The target is ribonuclease P protein component 2, from archaea.

Target sequence: MKTILPTLKERNRYLVYEVKENGKCTLNEIRQEMKRAMLQFLGEFEYAKANVLILDDFKKNRGIIKVGHKHVDKVKVALMFIKKFIVETKGVSGTLKKARIKFIGG

Starting nanobody, numbered sequentially along the chain: QVQLVESGGALVQPGGSLRLSCAASGFISSDYVVRWYRQAPGKEREWVAGMSAGYGITSYEDSVKGRFTISRDDARNTVYLQMNSLKPEDTAVYYCNVSSTKTYWGQGTQVTVSS

Computed backbone of the complex, before any changes:
Amino acid sequence: MKTILPTLKERNRYLVYEVKENGKCTLNEIRQEMKRAMLQFLGEFEYAKANVLILDDFKKNRGIIKVGHKHVDKVKVALMFIKKFIVETKGVSGTLKKARIKFIGG
Amino acid sequence: QVQLVESGGALVQPGGSLRLSCAASGFISSDYVVRWYRQAPGKEREWVAGMSAGYGITSYEDSVKGRFTISRDDARNTVYLQMNSLKPEDTAVYYCNVSSTKTYWGQGTQVTVSS
């Protein structure tokens, strides 16, 4: 049976990112800088609504950001203006399983 | 495979204008970010301007706001940096950077602003 509920729920997206040109930042500093950039661009109220979560998944300079579907594009924009390193957006998936496949296989 | 070729760098007098071009060969997805960087002698490379191709959003370093304009021509697969009211401190090698799923750099083009 096909459920009709997806249109009634907040949808999440899973953004696979890769960090490039990082000279000095530790993993914690990378995560702090990404959070700072997203918060600054979206503002406190929209950032809270976006339900952004930088997932613990991190391997070979790739990670995953969970974000509400209405806010994915603004998150991409925020990350591209980070100056300390470059963030490549490797893909956006509708499920964590698909994102992890892209994260590993990509 | 994408290659980026910058052009348009020259020697100009203060107050002059230049338009830098960054021509891409090969396929780039429609959802890319272009950035211009510059590097003066003895200094670290610094970000100058950025543009999201898919969303048309631009941003500029404060020292170039109002003087520099980033734009694109999708038919020619080319991005531009229009530089007006040039100052000696704008002297640098200017680099084009394009990223999406991969990151590509151009070779750089020299801009010299001197009387």

All structures here, and the effect of every sequence change, come from computer prediction rather than measurement.

## Design 1: R35N and S99H

Should the binder carry R35N in CDR1 and S99H in CDR3, its predicted affinity falls. Neither this design nor the starting sequence docks convincingly, so no contacts explain the drop. The starting sequence remains the parent.

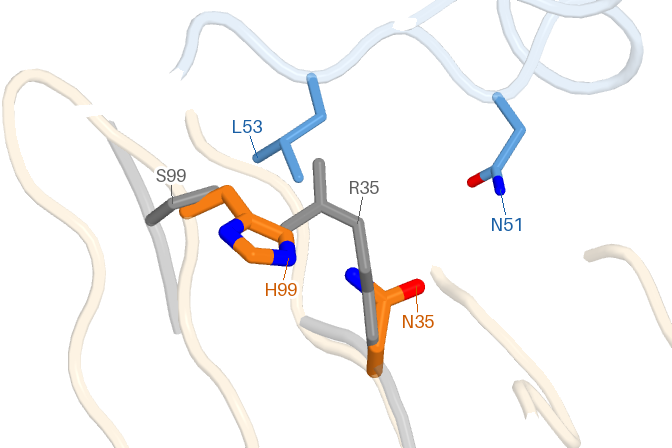
R35N and S99H near target N51 and L53, with the old binder laid onto the new pose, old side chains gray, new ones orange and target residues blue. Dashes in these pictures mark polar contacts in a single prediction; the text follows the consensus of the predictions, so the two can differ.

## Design 2: T58Y and S59P

With T58Y and S59P, both in CDR2, predicted binding is likely weaker than the parent's. Proline restricts the backbone, but without a reliable pose the cause stays open.

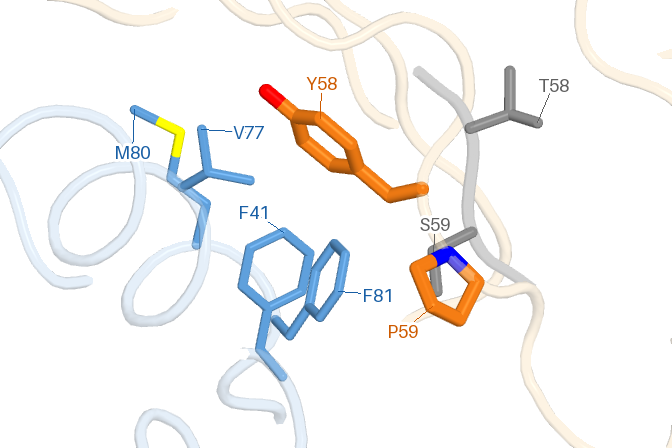
T58Y and S59P near target F41, V77, M80 and F81, with the old binder laid onto the new pose.

## Design 3: G50Q and S52R

The G50Q and S52R variant is predicted to bind worse. Two small CDR2 residues become long and polar, and the binder still finds no settled position.

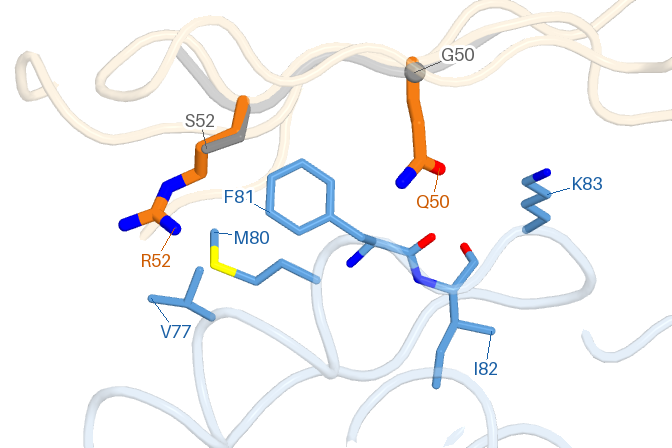
G50Q and S52R near target M80, F81 and K83, with the old binder laid onto the new pose.

## Design 4: I28L and T101S

Provided I28L and T101S are present, the binder's modelled hold tightens greatly, and a credible pose appears. In CDR3, the backbone of S101 hydrogen-bonds to target K90, while L28 in CDR1 makes no consistent contact. Either mutation could be responsible. This design becomes the parent.

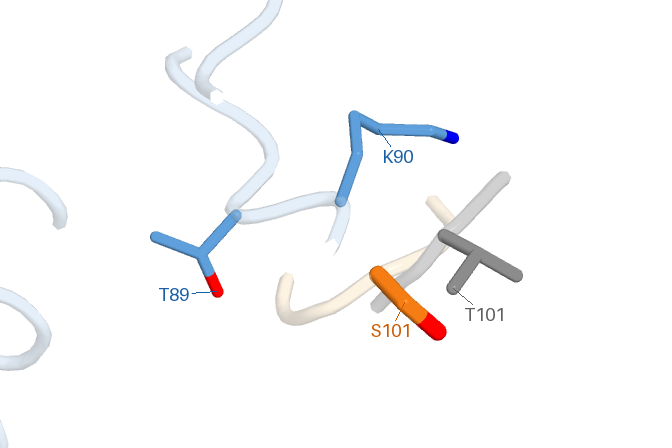
T101S beside target T89 and K90.

## Design 5: S52M and S59A

With S52M and S59A installed, the nanobody is predicted to be a far inferior binder. Both CDR2 serines rest against target F81 in the parent, and the variant loses its defined pose. Methionine may crowd that ring, though the loss of a hydroxyl at 59 could also matter.

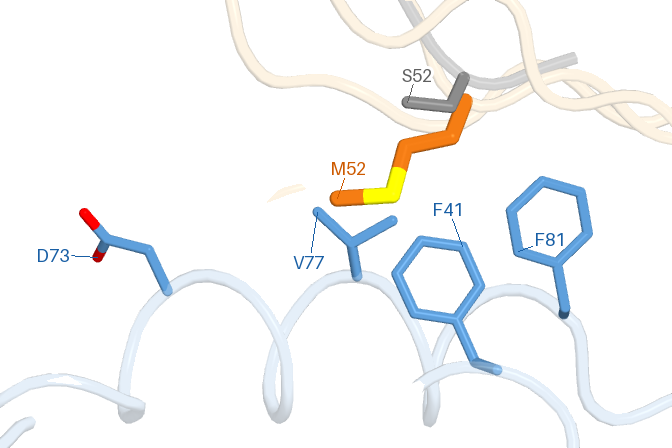
S52M near target F41, V77 and F81, with the variant laid onto the parent's pose.

## Design 6: M51L and N97F

Should the binder carry M51L and N97F, its computed affinity falls sharply. In the parent, M51 in CDR2 only grazes target F81, and N97 in CDR3 grazes target I86. The variant has no reliable pose, perhaps because light contact does not mean there is room for a phenyl ring.

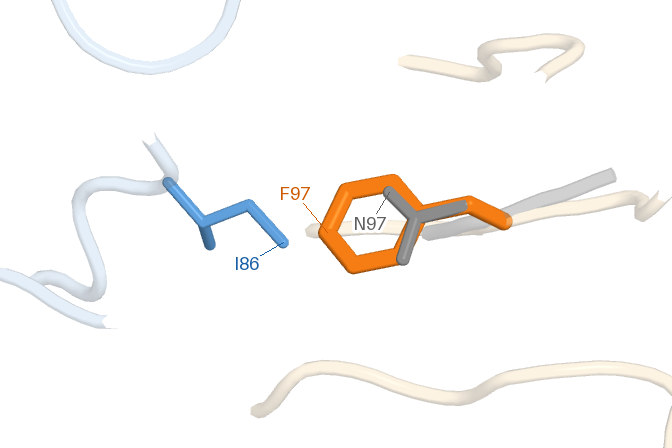
N97F beside target I86.

## Design 7: I57V and S100G

The design with I57V and S100G is expected to bind far worse than the parent. V57 still meets target F41 and F81, and G100 keeps the backbone hydrogen bond with target T89. Binder D31 gains a salt bridge to target K76, but binder T103 leaves target I86. A smaller hydrophobe or a floppier CDR3 might account for the loss.

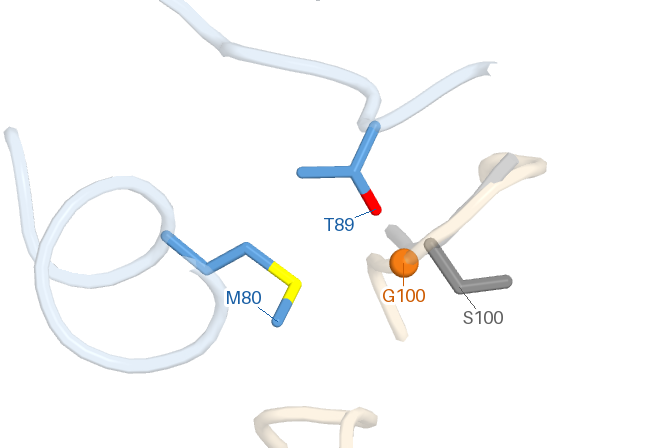
S100G near target M80 and T89.

## Design 8: V34M and T58I

The V34M and T58I variant is predicted to bind better. Neither position, in CDR1 and CDR2 respectively, touches the target consistently before or after. The backbone of framework residue Y60 gains a hydrogen bond to target K83, which suggests an indirect effect on how the binder sits. Both mutations join the parent.

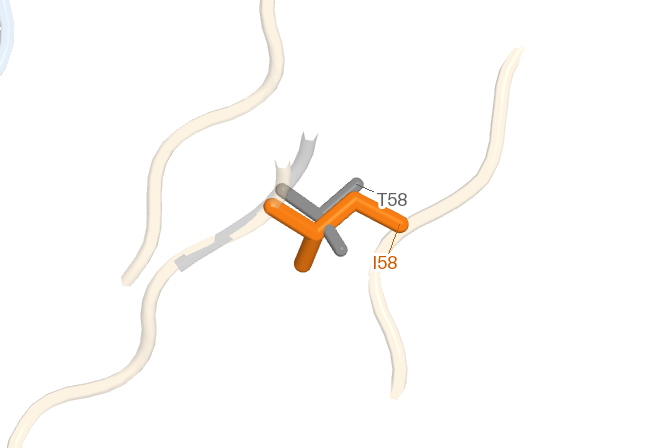
T58I, with no target residue close enough to draw.

## Design 9: D31S and S101G

Provided D31S and S101G are present, the predicted hold loosens greatly. The CDR1 change looks favorable: D31 sits near the like charge of target D73, whereas S31 hydrogen-bonds to it, as binder Y55 now does too. But G101 loses the bond to target K90, and binder S100 loses its backbone bond with target T89. The damage plausibly lies in CDR3.

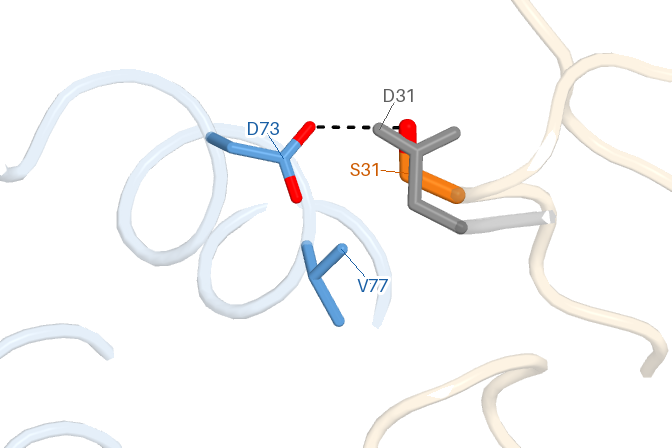
D31S beside target D73 and V77.

## Design 10: V33A and S101G

With V33A and S101G installed, the nanobody is modelled as a far inferior binder, with no dependable pose. In the parent, V33 in CDR1 lies against target M80 and F81, and alanine offers less surface to cover them. Glycine at 101 is again a suspect.

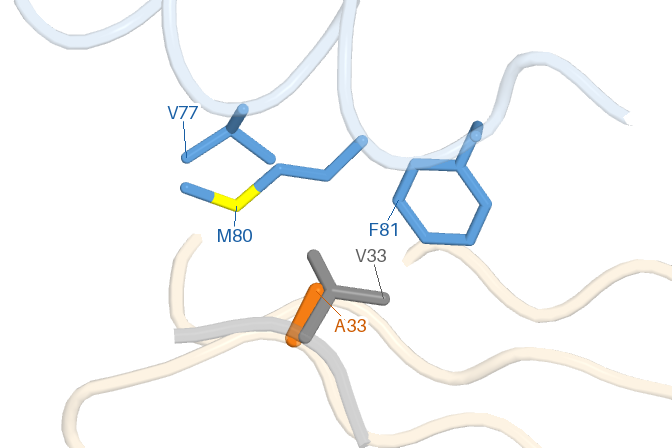
V33A near target V77, M80 and F81, with the variant laid onto the parent's pose.

## Design 11: V33M and I57W

Should the binder carry V33M and I57W, its predicted affinity holds about steady. M33 keeps target M80 and F81, while W57 extends beyond target F41 and F81 to K74, V77 and A78. In the framework, W47 gains target F81 and Y37 loses target I86. Larger hydrophobes seem to fit here without a net benefit, and the parent stays.

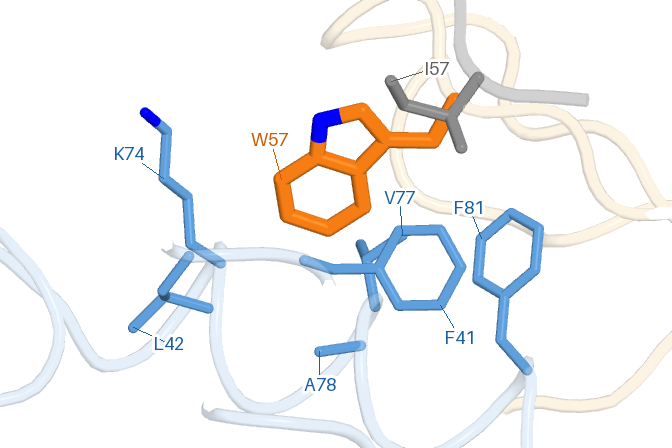
I57W among target F41, K74, V77, A78 and F81.

## Design 12: Y32N and I57L

With Y32N and I57L, predicted binding is likely stronger than the parent's. Position 32 makes no lasting contact either way, and L57 meets target F41 and F81 just as isoleucine does. What changes is that binder D31 and V33 now reach target V77, so CDR1 may sit more snugly on the target helix. The credit cannot be split, and both mutations are carried forward.

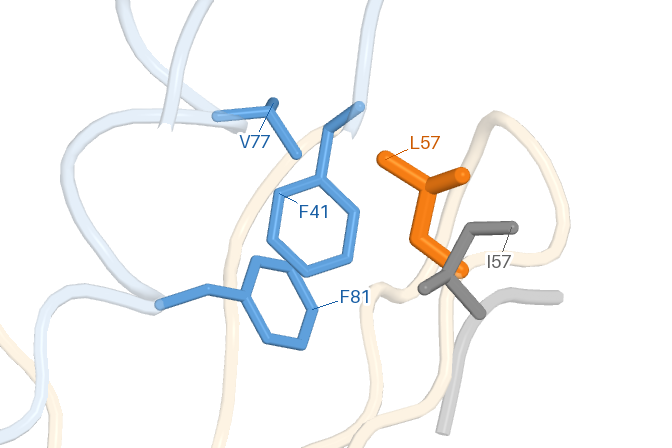
I57L beside target F41, V77 and F81.

## Design 13: R35L and L57I

The R35L and L57I variant is predicted to bind far worse. R35 hydrogen-bonds to the backbone of target M80, whereas leucine has no side-chain donor and only brushes that residue. I57 keeps target F41 and F81, but binder D31 slips off target V77. The lost hydrogen bond is a likely cause, though the return to isoleucine may contribute.

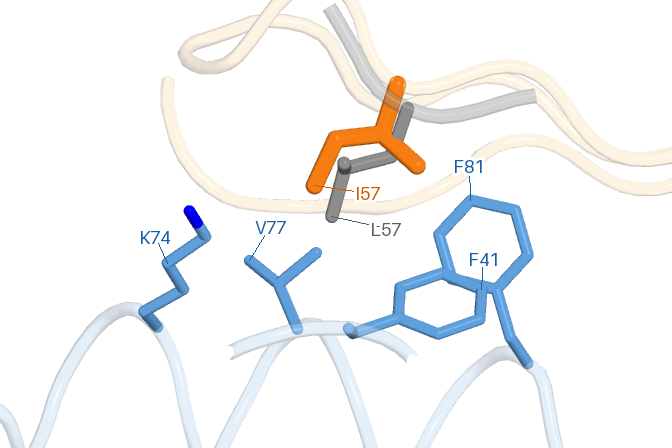
L57I among target F41, K74, V77 and F81.

## Design 14: L57M and S99I

Provided L57M and S99I are present, the modelled hold loosens. M57 adds target K74 and V77 to its contacts, and I99 presses on target M80, which serine only skims. However, binder V33 leaves target V77, and the backbone bonds from binder S100 and S101 to target T89 and K90 vanish. The added bulk may push CDR3 out of place.

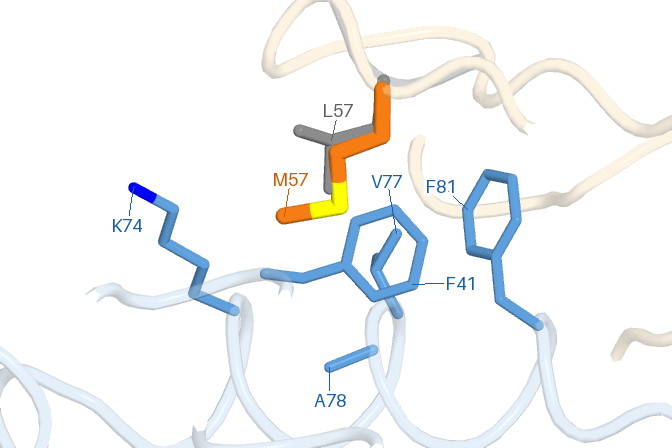
L57M among target F41, K74, V77 and F81.

## Design 15: S59T and S100I

With S59T and S100I installed, the nanobody is predicted to be an inferior binder. T59 keeps target F81 but loses F41. I100 preserves the backbone bond with target T89, and binder S99 gains one to the backbone of target V87. Binder D31 and V33 both leave target V77, so the branched side chains may shift the fit on the helix.

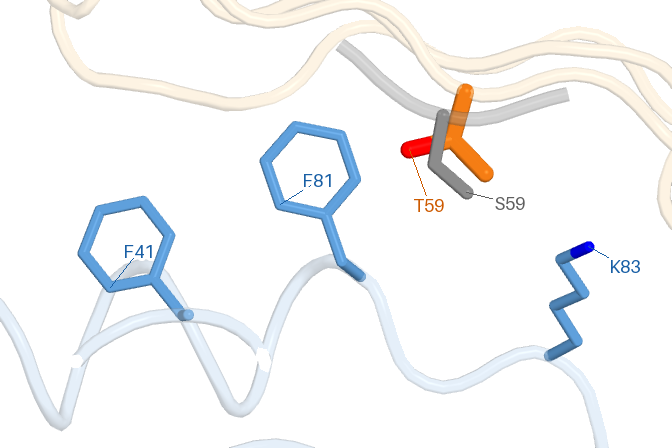
S59T near target F41, F81 and K83.

## Design 16: R35N and S52Y

Should the binder carry R35N and S52Y, its computed affinity drops steeply, and the pose becomes uncertain. Asparagine is probably too short to make the bond from R35 to target M80. Tyrosine may also be too large for the spot where S52 meets target F81.

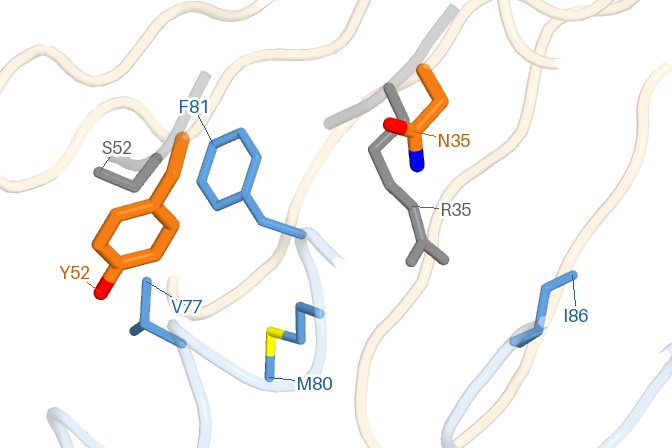
R35N and S52Y near target V77, M80, F81 and I86.

## Design 17: Y55F and S99T

The design with Y55F and S99T is expected to bind worse than the parent. In CDR2, F55 keeps tyrosine's contacts with target K74 and V77 and adds D73, while T99 settles against target E88. Binder D31 leaves target D73 and V77 for a salt bridge with K76. Apart from that loss of V77, the contacts do little to explain the decline.

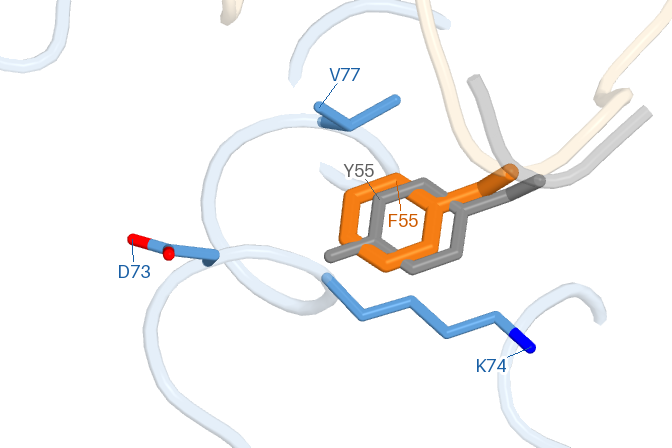
Y55F beside target D73, K74 and V77.

## Design 18: D31N and I58V

The D31N and I58V variant is judged about equivalent in predicted binding. N31 stays on target V77 and removes the like charge near target D73, while V58, like isoleucine, only skims target F41 and F81. The repulsion appears to cost little, unless I58V offsets the relief. The parent stays.

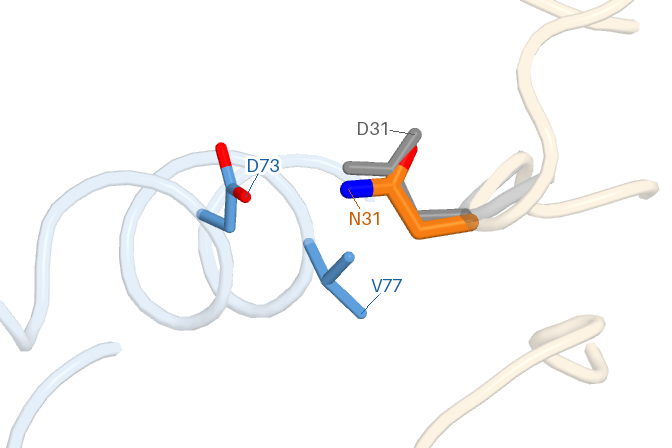
D31N beside target D73 and V77.

## Design 19: S101G and T103S

Provided S101G and T103S are present, the predicted hold loosens greatly. G101 gives up target K90 and takes over the backbone bond with target T89 from binder S100, suggesting that CDR3 has slipped along the strand. S103 keeps its backbone bond to target E88, but loses threonine's other hydrogen bond there and its packing on target I86. Binder V33 also leaves target V77.

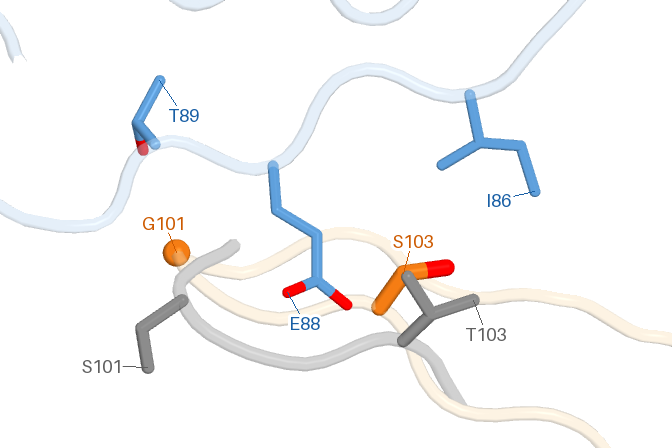
S101G and T103S beside target I86, E88 and T89.

## What this target wants

The best design overall is design 12, which carries I28L, Y32N, V34M, I57L, T58I and T101S. It has a well-defined modelled interface and is predicted to bind far better than the starting nanobody.

Final sequence: QVQLVESGGALVQPGGSLRLSCAASGFLSSDNVMRWYRQAPGKEREWVAGMSAGYGLISYEDSVKGRFTISRDDARNTVYLQMNSLKPEDTAVYYCNVSSSKTYWGQGTQVTVSS

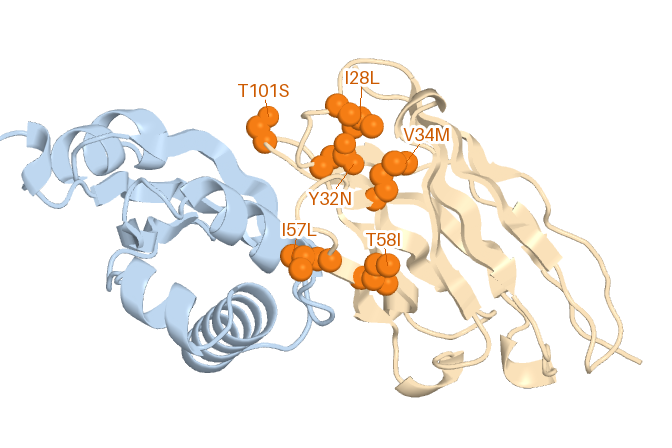
The final complex, with the target pale blue, the binder pale orange and side chains that differ from the start as orange spheres.

The predictions favor covering the target's hydrophobic patch of F41, V77, M80 and F81. On the binder, that means nonpolar side chains at 33 and 57, valine and leucine in the best design, though methionine and tryptophan are tolerated together. Y55 lies on target K74 and V77, small serines at 52 and 59 fit against target F81, and the long R35 reaches the backbone of target M80.

They also favor CDR3 lying along the target strand from I86 to K90. Binder S100 and S101 supply backbone hydrogen bonds, while T103 offers both a hydrogen bond to target E88 and packing on I86. The framework completes the interface: Y37 and W105 meet target I86, W47 meets target F81 and K83, Y60 bonds to target K83, and E44 and R45 form salt bridges with target K24 and E21.

The predictions disfavor glycine at binder positions 100 and 101, larger residues at 52 and 99, and replacing R35, although each was tested only alongside another mutation. Extra contacts or tidier charges around binder D31 bring no clear gain. The modelled interface does best when its grip on both the helix and the strand stays intact.